The starting design was a 67-residue helical minibinder, set with its second and third helices against a Pseudomonadota protein annotated as polyketide cyclase / dehydrase and lipid transport.

Target sequence: MIDAHCHSSSILVRTDAARAFRLMADGGRQGRWALGSWRRRQVDVNTFVGESMFTGAATWVRLHADPERLTVDYEVAASEGALRFRNAARVIDGPALGHPAGTAVVTLFTWRLADQSDDAWAQIGSTHETEMFLIRALLESGRDGEDDDDGDGEA

Starting design: MTPEEIMKELFKFTKDTGFNIYDEDDVEKLYKILHEELKDMTPKEQKEAAELFGKLIEQLQEEQKED

The binder's second helix lay across target R32, L35, W38, M53 and F54. Its third followed the target helix that runs through Q123, S126, T130, F133 and A137, while a binder loop rested Y22 near that helix's far end. All the structures here were predicted, and every effect on binding was read from their interface scores, not measured. Each variant was compared with the parent sequence, the best design up to that point, and substitutions always refer to the binder.

Y22W+Y31F+I57D was far inferior by the score. No reliable pose emerged, so only the old contacts offer clues. Binder Y22 had touched target A137 and S141, Y31 had hydrogen-bonded to the target R32 backbone, and I57 had rested on target F133 and L134. Putting a charged aspartate against those hydrophobic residues is a plausible culprit.

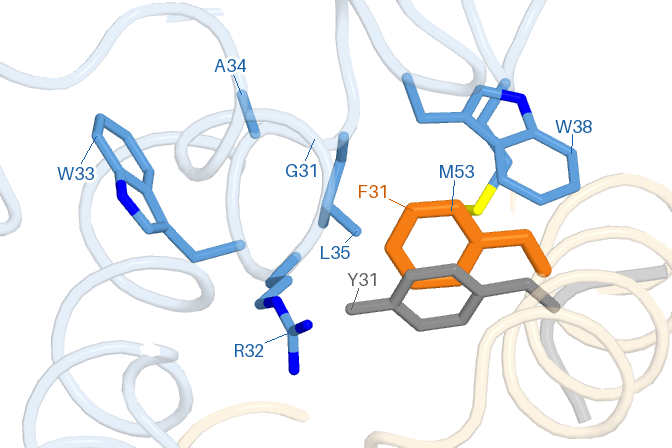
Y31F near target R32, L35, W38 and M53, with the old side chain gray, the new one orange and target residues blue. Here and below, any dashes link polar atoms that lie close in one sampled model; some don't hold up in repeat predictions, and the text doesn't count them.

L38E+Q46V+E58Y underperformed badly in silico and could not be placed with confidence. It put a charge where leucine had met target M53 and F54, removed the glutamine that hydrogen-bonded to target Q123 and the F54 backbone, and added a ring beside target F133. Either of the first two changes could have been costly.

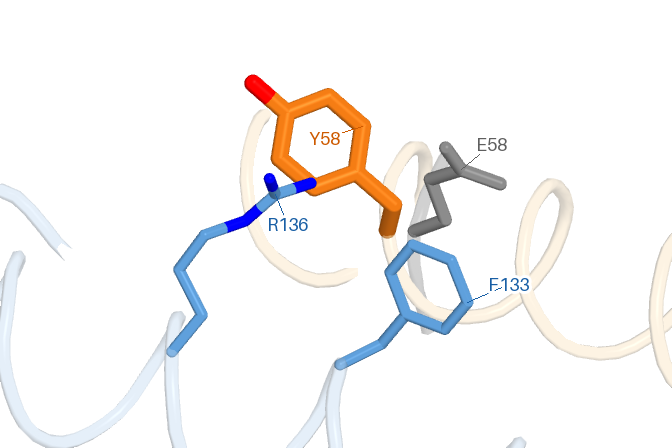
E58Y beside target F133 and R136.

With L38W+G54D, the modelled interface deteriorated sharply, again leaving the pose uncertain. Tryptophan may have been too bulky for the leucine's place on target M53 and F54. Binder G54 had only grazed target T130 and F133, and there may have been little room there for a charged side chain.

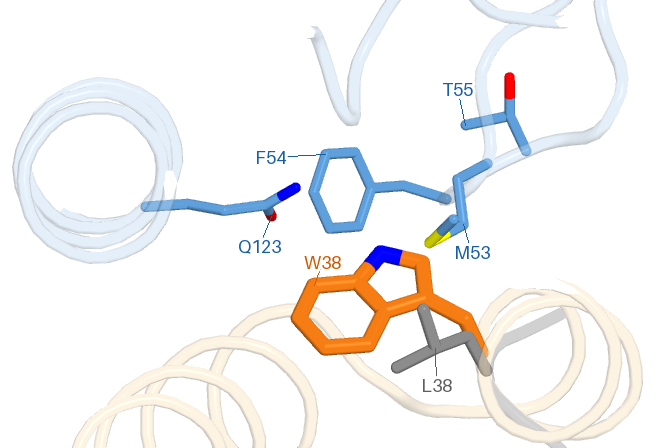
L38W with target M53, F54, T55 and Q123.

H35V+E51N+I57M was expected to be a weaker binder, and its placement was unresolved. Binder H35 had leaned on target W38 and hydrogen-bonded to the target M53 backbone, E51 had bonded to target S126, and I57 had covered target F133 and L134. Valine and asparagine also favor helices less than many residues, which may have contributed.

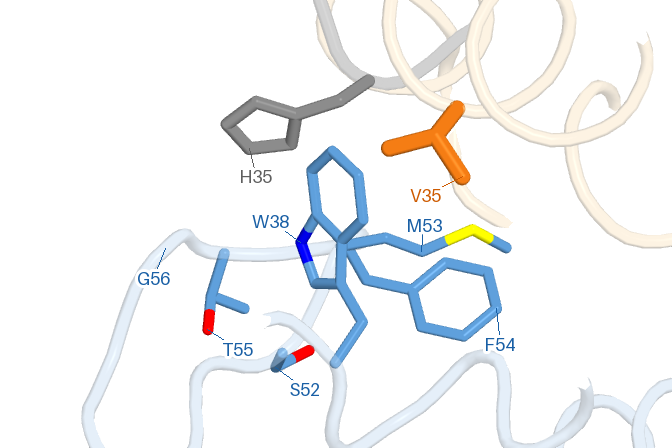
H35V near target W38, M53 and F54.

E28D+K47F was inferior by the score, with no trustworthy pose. Binder E28 had no consistent partner, whereas K47 had lain along target A122 and Q123. A rigid ring may have suited that spot less than a flexible lysine.

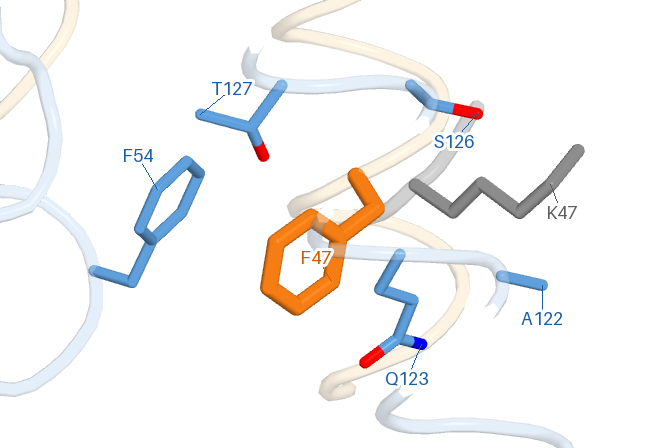
K47F beside target A122, Q123 and S126.

The model also rated H35I+Q46L a weaker binder and found no dependable arrangement for it. These nonpolar side chains could not reproduce the hydrogen bonds from binder H35 and Q46 to the backbone of the target's M53–F54 loop, though the cost could not be divided between them.

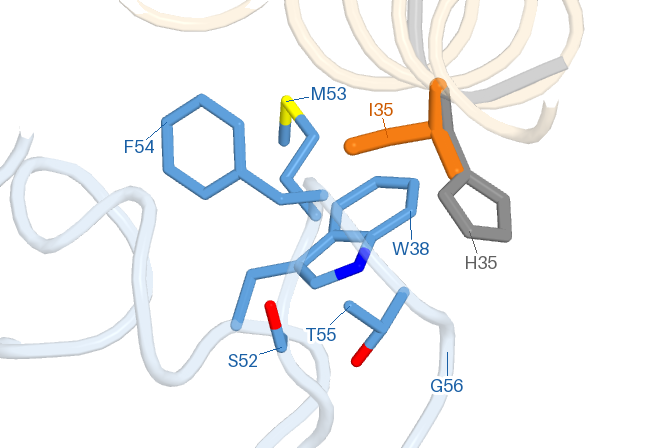
H35I near target W38, M53 and F54, with the variant laid onto the earlier design's pose.

E28D+I57F scored about level with the parent sequence, which was retained. The phenylalanine kept the contacts with target F133 and L134 and reached A137, while the aspartate merely brushed target R32 and W38. Binder Y31 lost touch with target L35. Position 57 apparently tolerated a larger hydrophobic group.

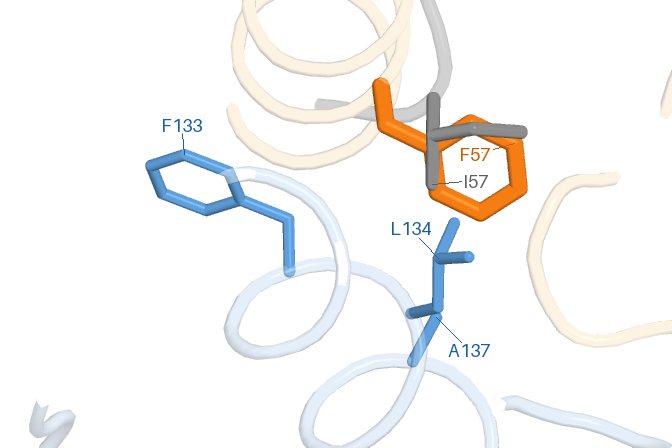
I57F against target F133, L134 and A137.

Y22F+A50V strongly outperformed the starting design in silico and became the parent sequence. Valine kept the backbone hydrogen bond to target T130 and added packing against target F54 and S126, probably filling space that alanine had left empty. Binder F22 stayed on target S141 and traded A137 for R143. Elsewhere, binder P43 met target D119 and E28 met target W38, which binder H35 had left. Neither substitution can take sole credit.

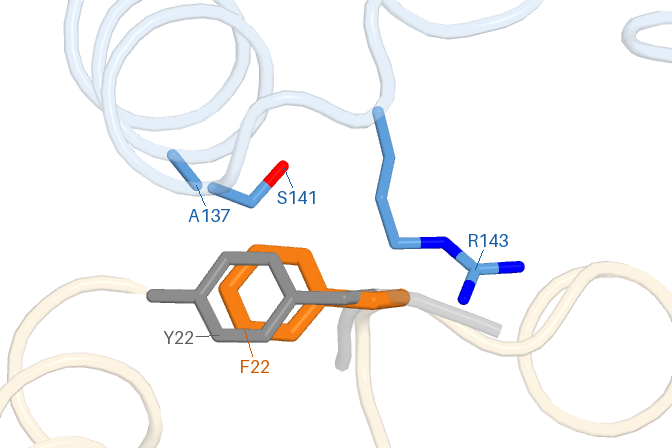
Y22F with target A137, S141 and R143.

L38F+Q46D underperformed this new parent sequence. Phenylalanine reached the same target residues as leucine, M53 and F54. Aspartate still touched target F54 and Q123 but lost the hydrogen bonds to both. It is shorter than glutamine and has no amide to donate a bond, making it the likelier cause.

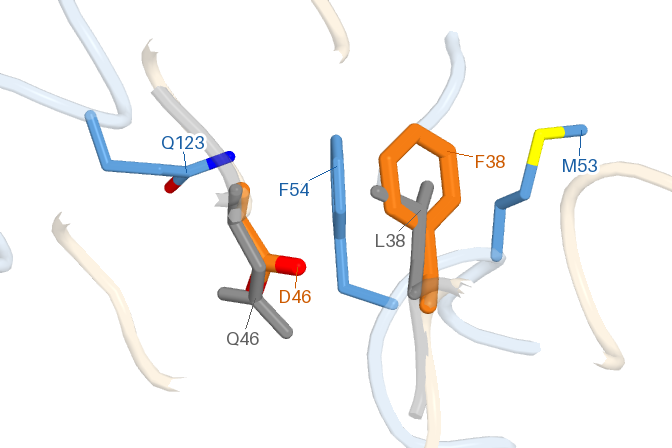
Q46D and L38F beside target M53, F54 and Q123.

For F53Y+E58F, the modelled interface deteriorated. The tyrosine touched target L35 as its predecessor had, and the ring at 58 reached target R136 as well as F133. However, binder Q61 lost a hydrogen bond to target E140, and binder F22 and E28 slipped off target R143 and W38. The local gain seemed to come at a price elsewhere.

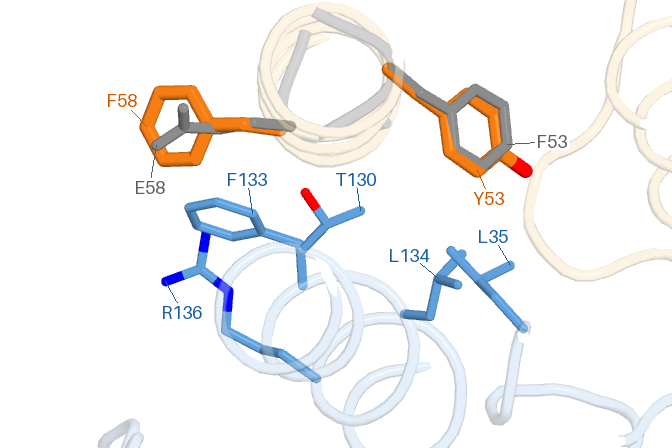
E58F and F53Y among target L35, T130, F133, L134 and R136.

H35A was superior by the score and was carried forward. Alanine gave up the hydrogen bond to the target M53 backbone but nestled against both M53 and W38. Binder Y31 gained packing on target R32 and L134, and E24 on target L138, although contacts from binder F22 and E28 were lost, including the latter's salt bridge to target R39. This lone substitution suggests that a small residue let the helix settle better. It also showed that the histidine's bond was dispensable, so the earlier valine and isoleucine, if they were at fault, probably had the wrong shape.

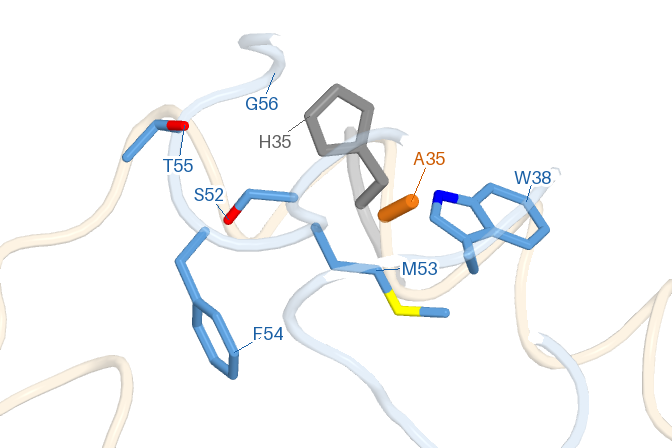
H35A next to target W38, M53 and F54.

V50N was expected to be a much weaker binder. Asparagine retained valine's contacts and even added hydrogen bonds to target S126 and T127, but binder E51 lost its hold on target S126 and K44 left target D119. Burying an amide means stripping it of water, and beside target F54 the new bonds apparently did not repay that cost.

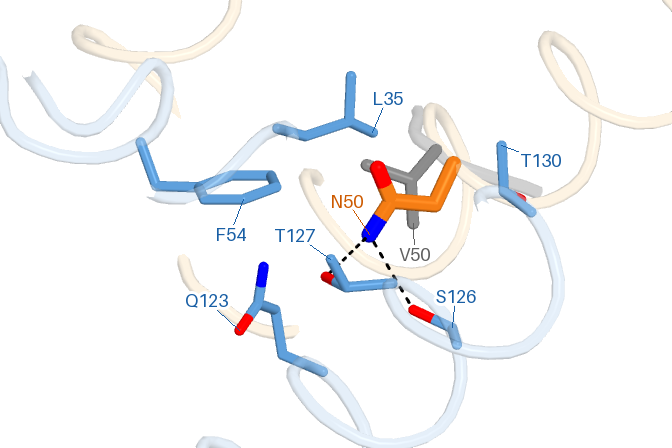
V50N among target F54, S126, T127 and T130.

E51A+F53W fell far below the parent sequence by the score. Alanine could not hydrogen-bond to target S126, and tryptophan only skimmed target L134, where phenylalanine had packed. Binder K39 also lost its backbone bond to target M53 and its contact with target T55, suggesting that the disturbance spread to the neighboring helix.

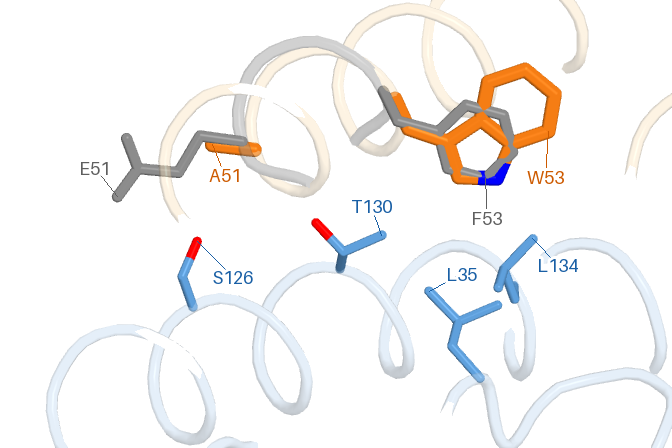
F53W and E51A with target L35, S126, T130 and L134.

F11K+Q61Y improved the modelled interface and became the parent sequence. Glutamine had hydrogen-bonded to target R136 and the F133 backbone and touched A137. Tyrosine instead lay against target R136 and E140 and bonded to E140, a natural role for a broad ring with a polar tip. Position 11, in the first helix, had no lasting target contact before or after, so Q61Y is the likelier contributor.

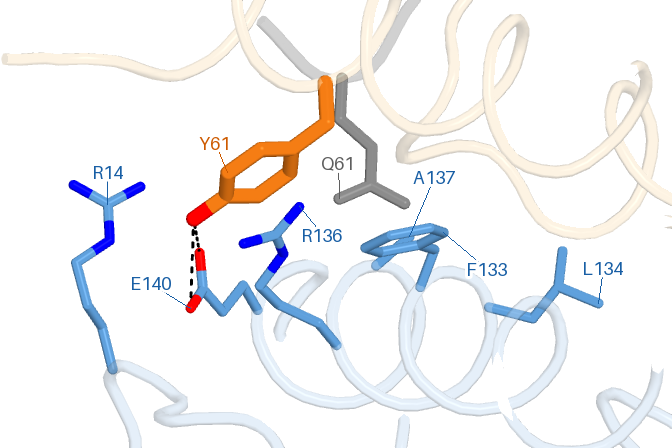
Q61Y near target F133, R136, A137 and E140.

Y31T+G54I+Y61Q underperformed heavily in silico and yielded no credible pose. Threonine was probably too small to replace a ring that had spanned target R32, L35, W38, M53 and L134. Isoleucine added bulk near target T130 and F133, and the reversion at 61 removed the tyrosine that had bonded to target E140.

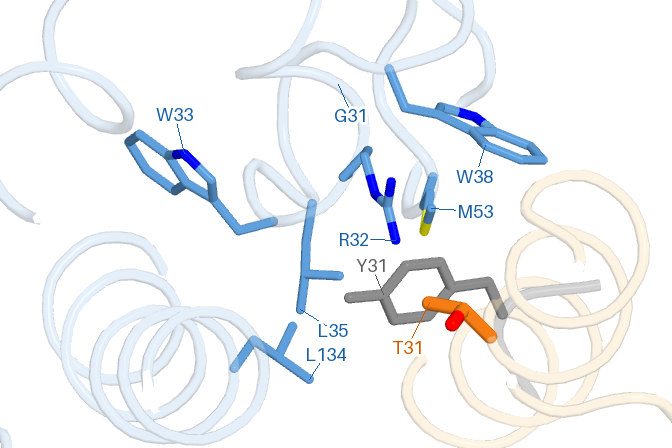
Y31T with target R32, L35, W38, M53 and L134.

Y31F+P43F+E58D was expected to be a stronger binder, and all three substitutions were kept. Binder F31 preserved the tyrosine's packing without its hydrogen bond to the target R32 backbone. F43 extended the proline's contact with target D119 to A120 and Q123, and D58 stayed on target F133 while forming a salt bridge with R136. Their separate shares are unknown, but the presence of Y31F here suggests it was not what sank the first variant.

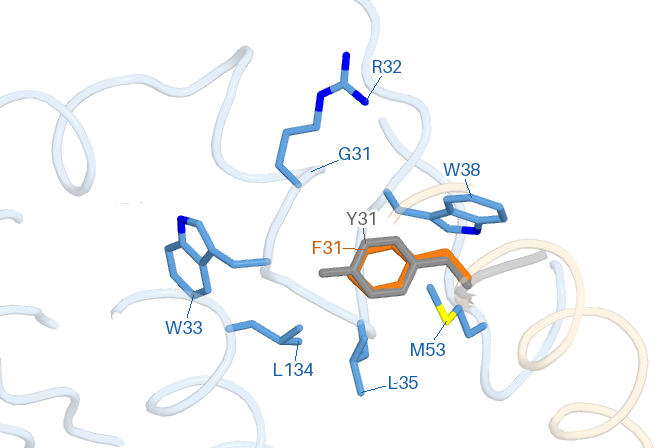
Y31F against target R32, L35, W38, M53 and L134.

D25Y+L38N+Y61Q was inferior by the score. Position 25 only grazed target R32 either way. Asparagine at 38 kept target F54 but lost M53, and binder K39 came away from target M53 and T55. Glutamine at 61 recovered its former bonds at the expense of the E140 contact. New packing elsewhere, including binder L34 on target M53, evidently did not compensate.

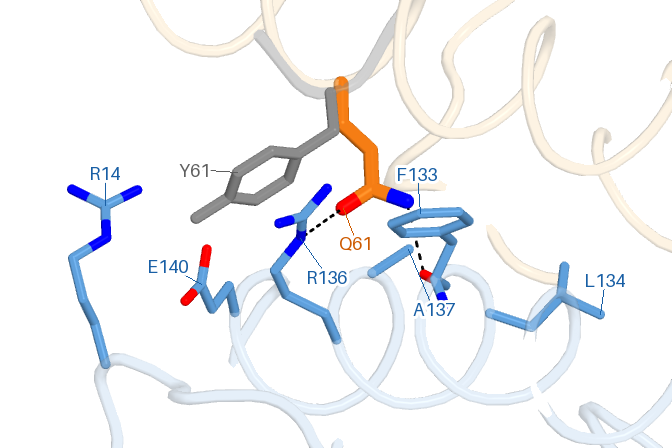
Y61Q beside target F133, R136, A137 and E140.

K32L+F43L made essentially no difference in silico, and the parent sequence stayed. Leucine at 32 touched target W38 just as lysine had. Leucine at 43 held target D119 and A120 but not Q123, against which binder Q46 also stopped packing. The ring at 43 therefore seemed replaceable.

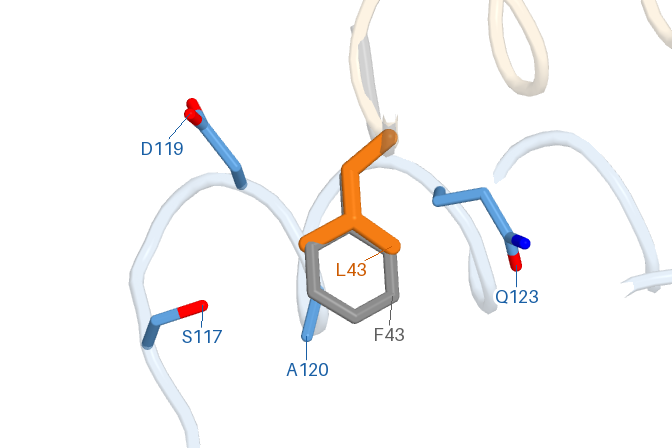
F43L near target D119, A120 and Q123.

With K39I+G54V, the modelled interface deteriorated. Isoleucine still touched target T55, but the backbone-to-backbone hydrogen bond with target M53 disappeared. Valine packed against target T130 and F133, where glycine had scarcely reached. That bulk may have wedged the surfaces apart, although either substitution could be responsible.

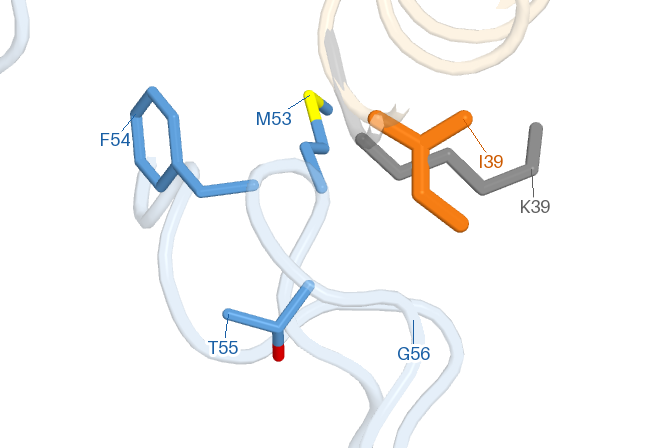
K39I alongside target M53, F54, T55 and G56.

The best design overall carried F11K+Y22F+Y31F+H35A+P43F+A50V+D58 in place of E58, together with Q61Y. It was far superior to the start by the score, and its interface was predicted with confidence.

Final design: MTPEEIMKELKKFTKDTGFNIFDEDDVEKLFKILAEELKDMTFKEQKEAVELFGKLIDQLYEEQKED

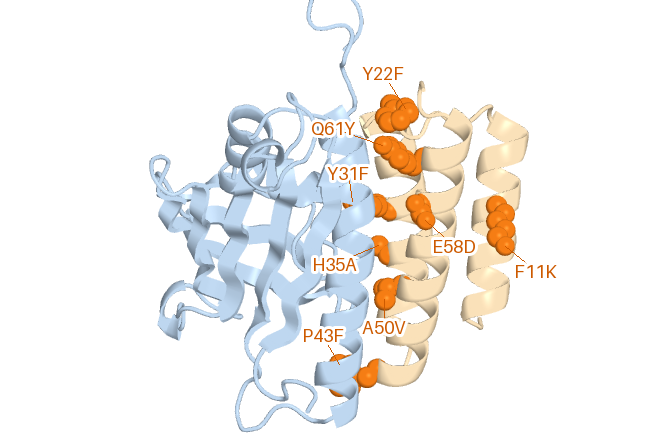
The final complex, with the target pale blue, the binder pale orange and the side chains that differ from the start as orange spheres.

For this target, the predictions favor a closely fitted hydrophobic center. On the binder, that means an aromatic ring at 31 over target L35, W38, M53 and L134, a small alanine at 35, leucine at 38 on target M53 and F54, and valine at 50 against target F54 and S126. Phenylalanine at 53 and isoleucine or phenylalanine at 57 cover the patch around target F133 and L134.

Around that center, the favored binder has Q46 bonding to target Q123 and the F54 backbone, E51 bonding to target S126, and the backbone of K39 paired with target M53. Binder D58 and Y61 engage target R136 and E140, while F22 and a hydrophobic residue at 43 sit at opposite ends of the same target helix.

The clearest thing to avoid is a polar residue at binder position 50, even one that adds hydrogen bonds. Less certainly, because they were only tried in combination, the predictions disfavor charge at 38 or 57, branched side chains at 35, loss of the ring at 31, larger rings at 53, and replacing L38, Q46, E51 or G54.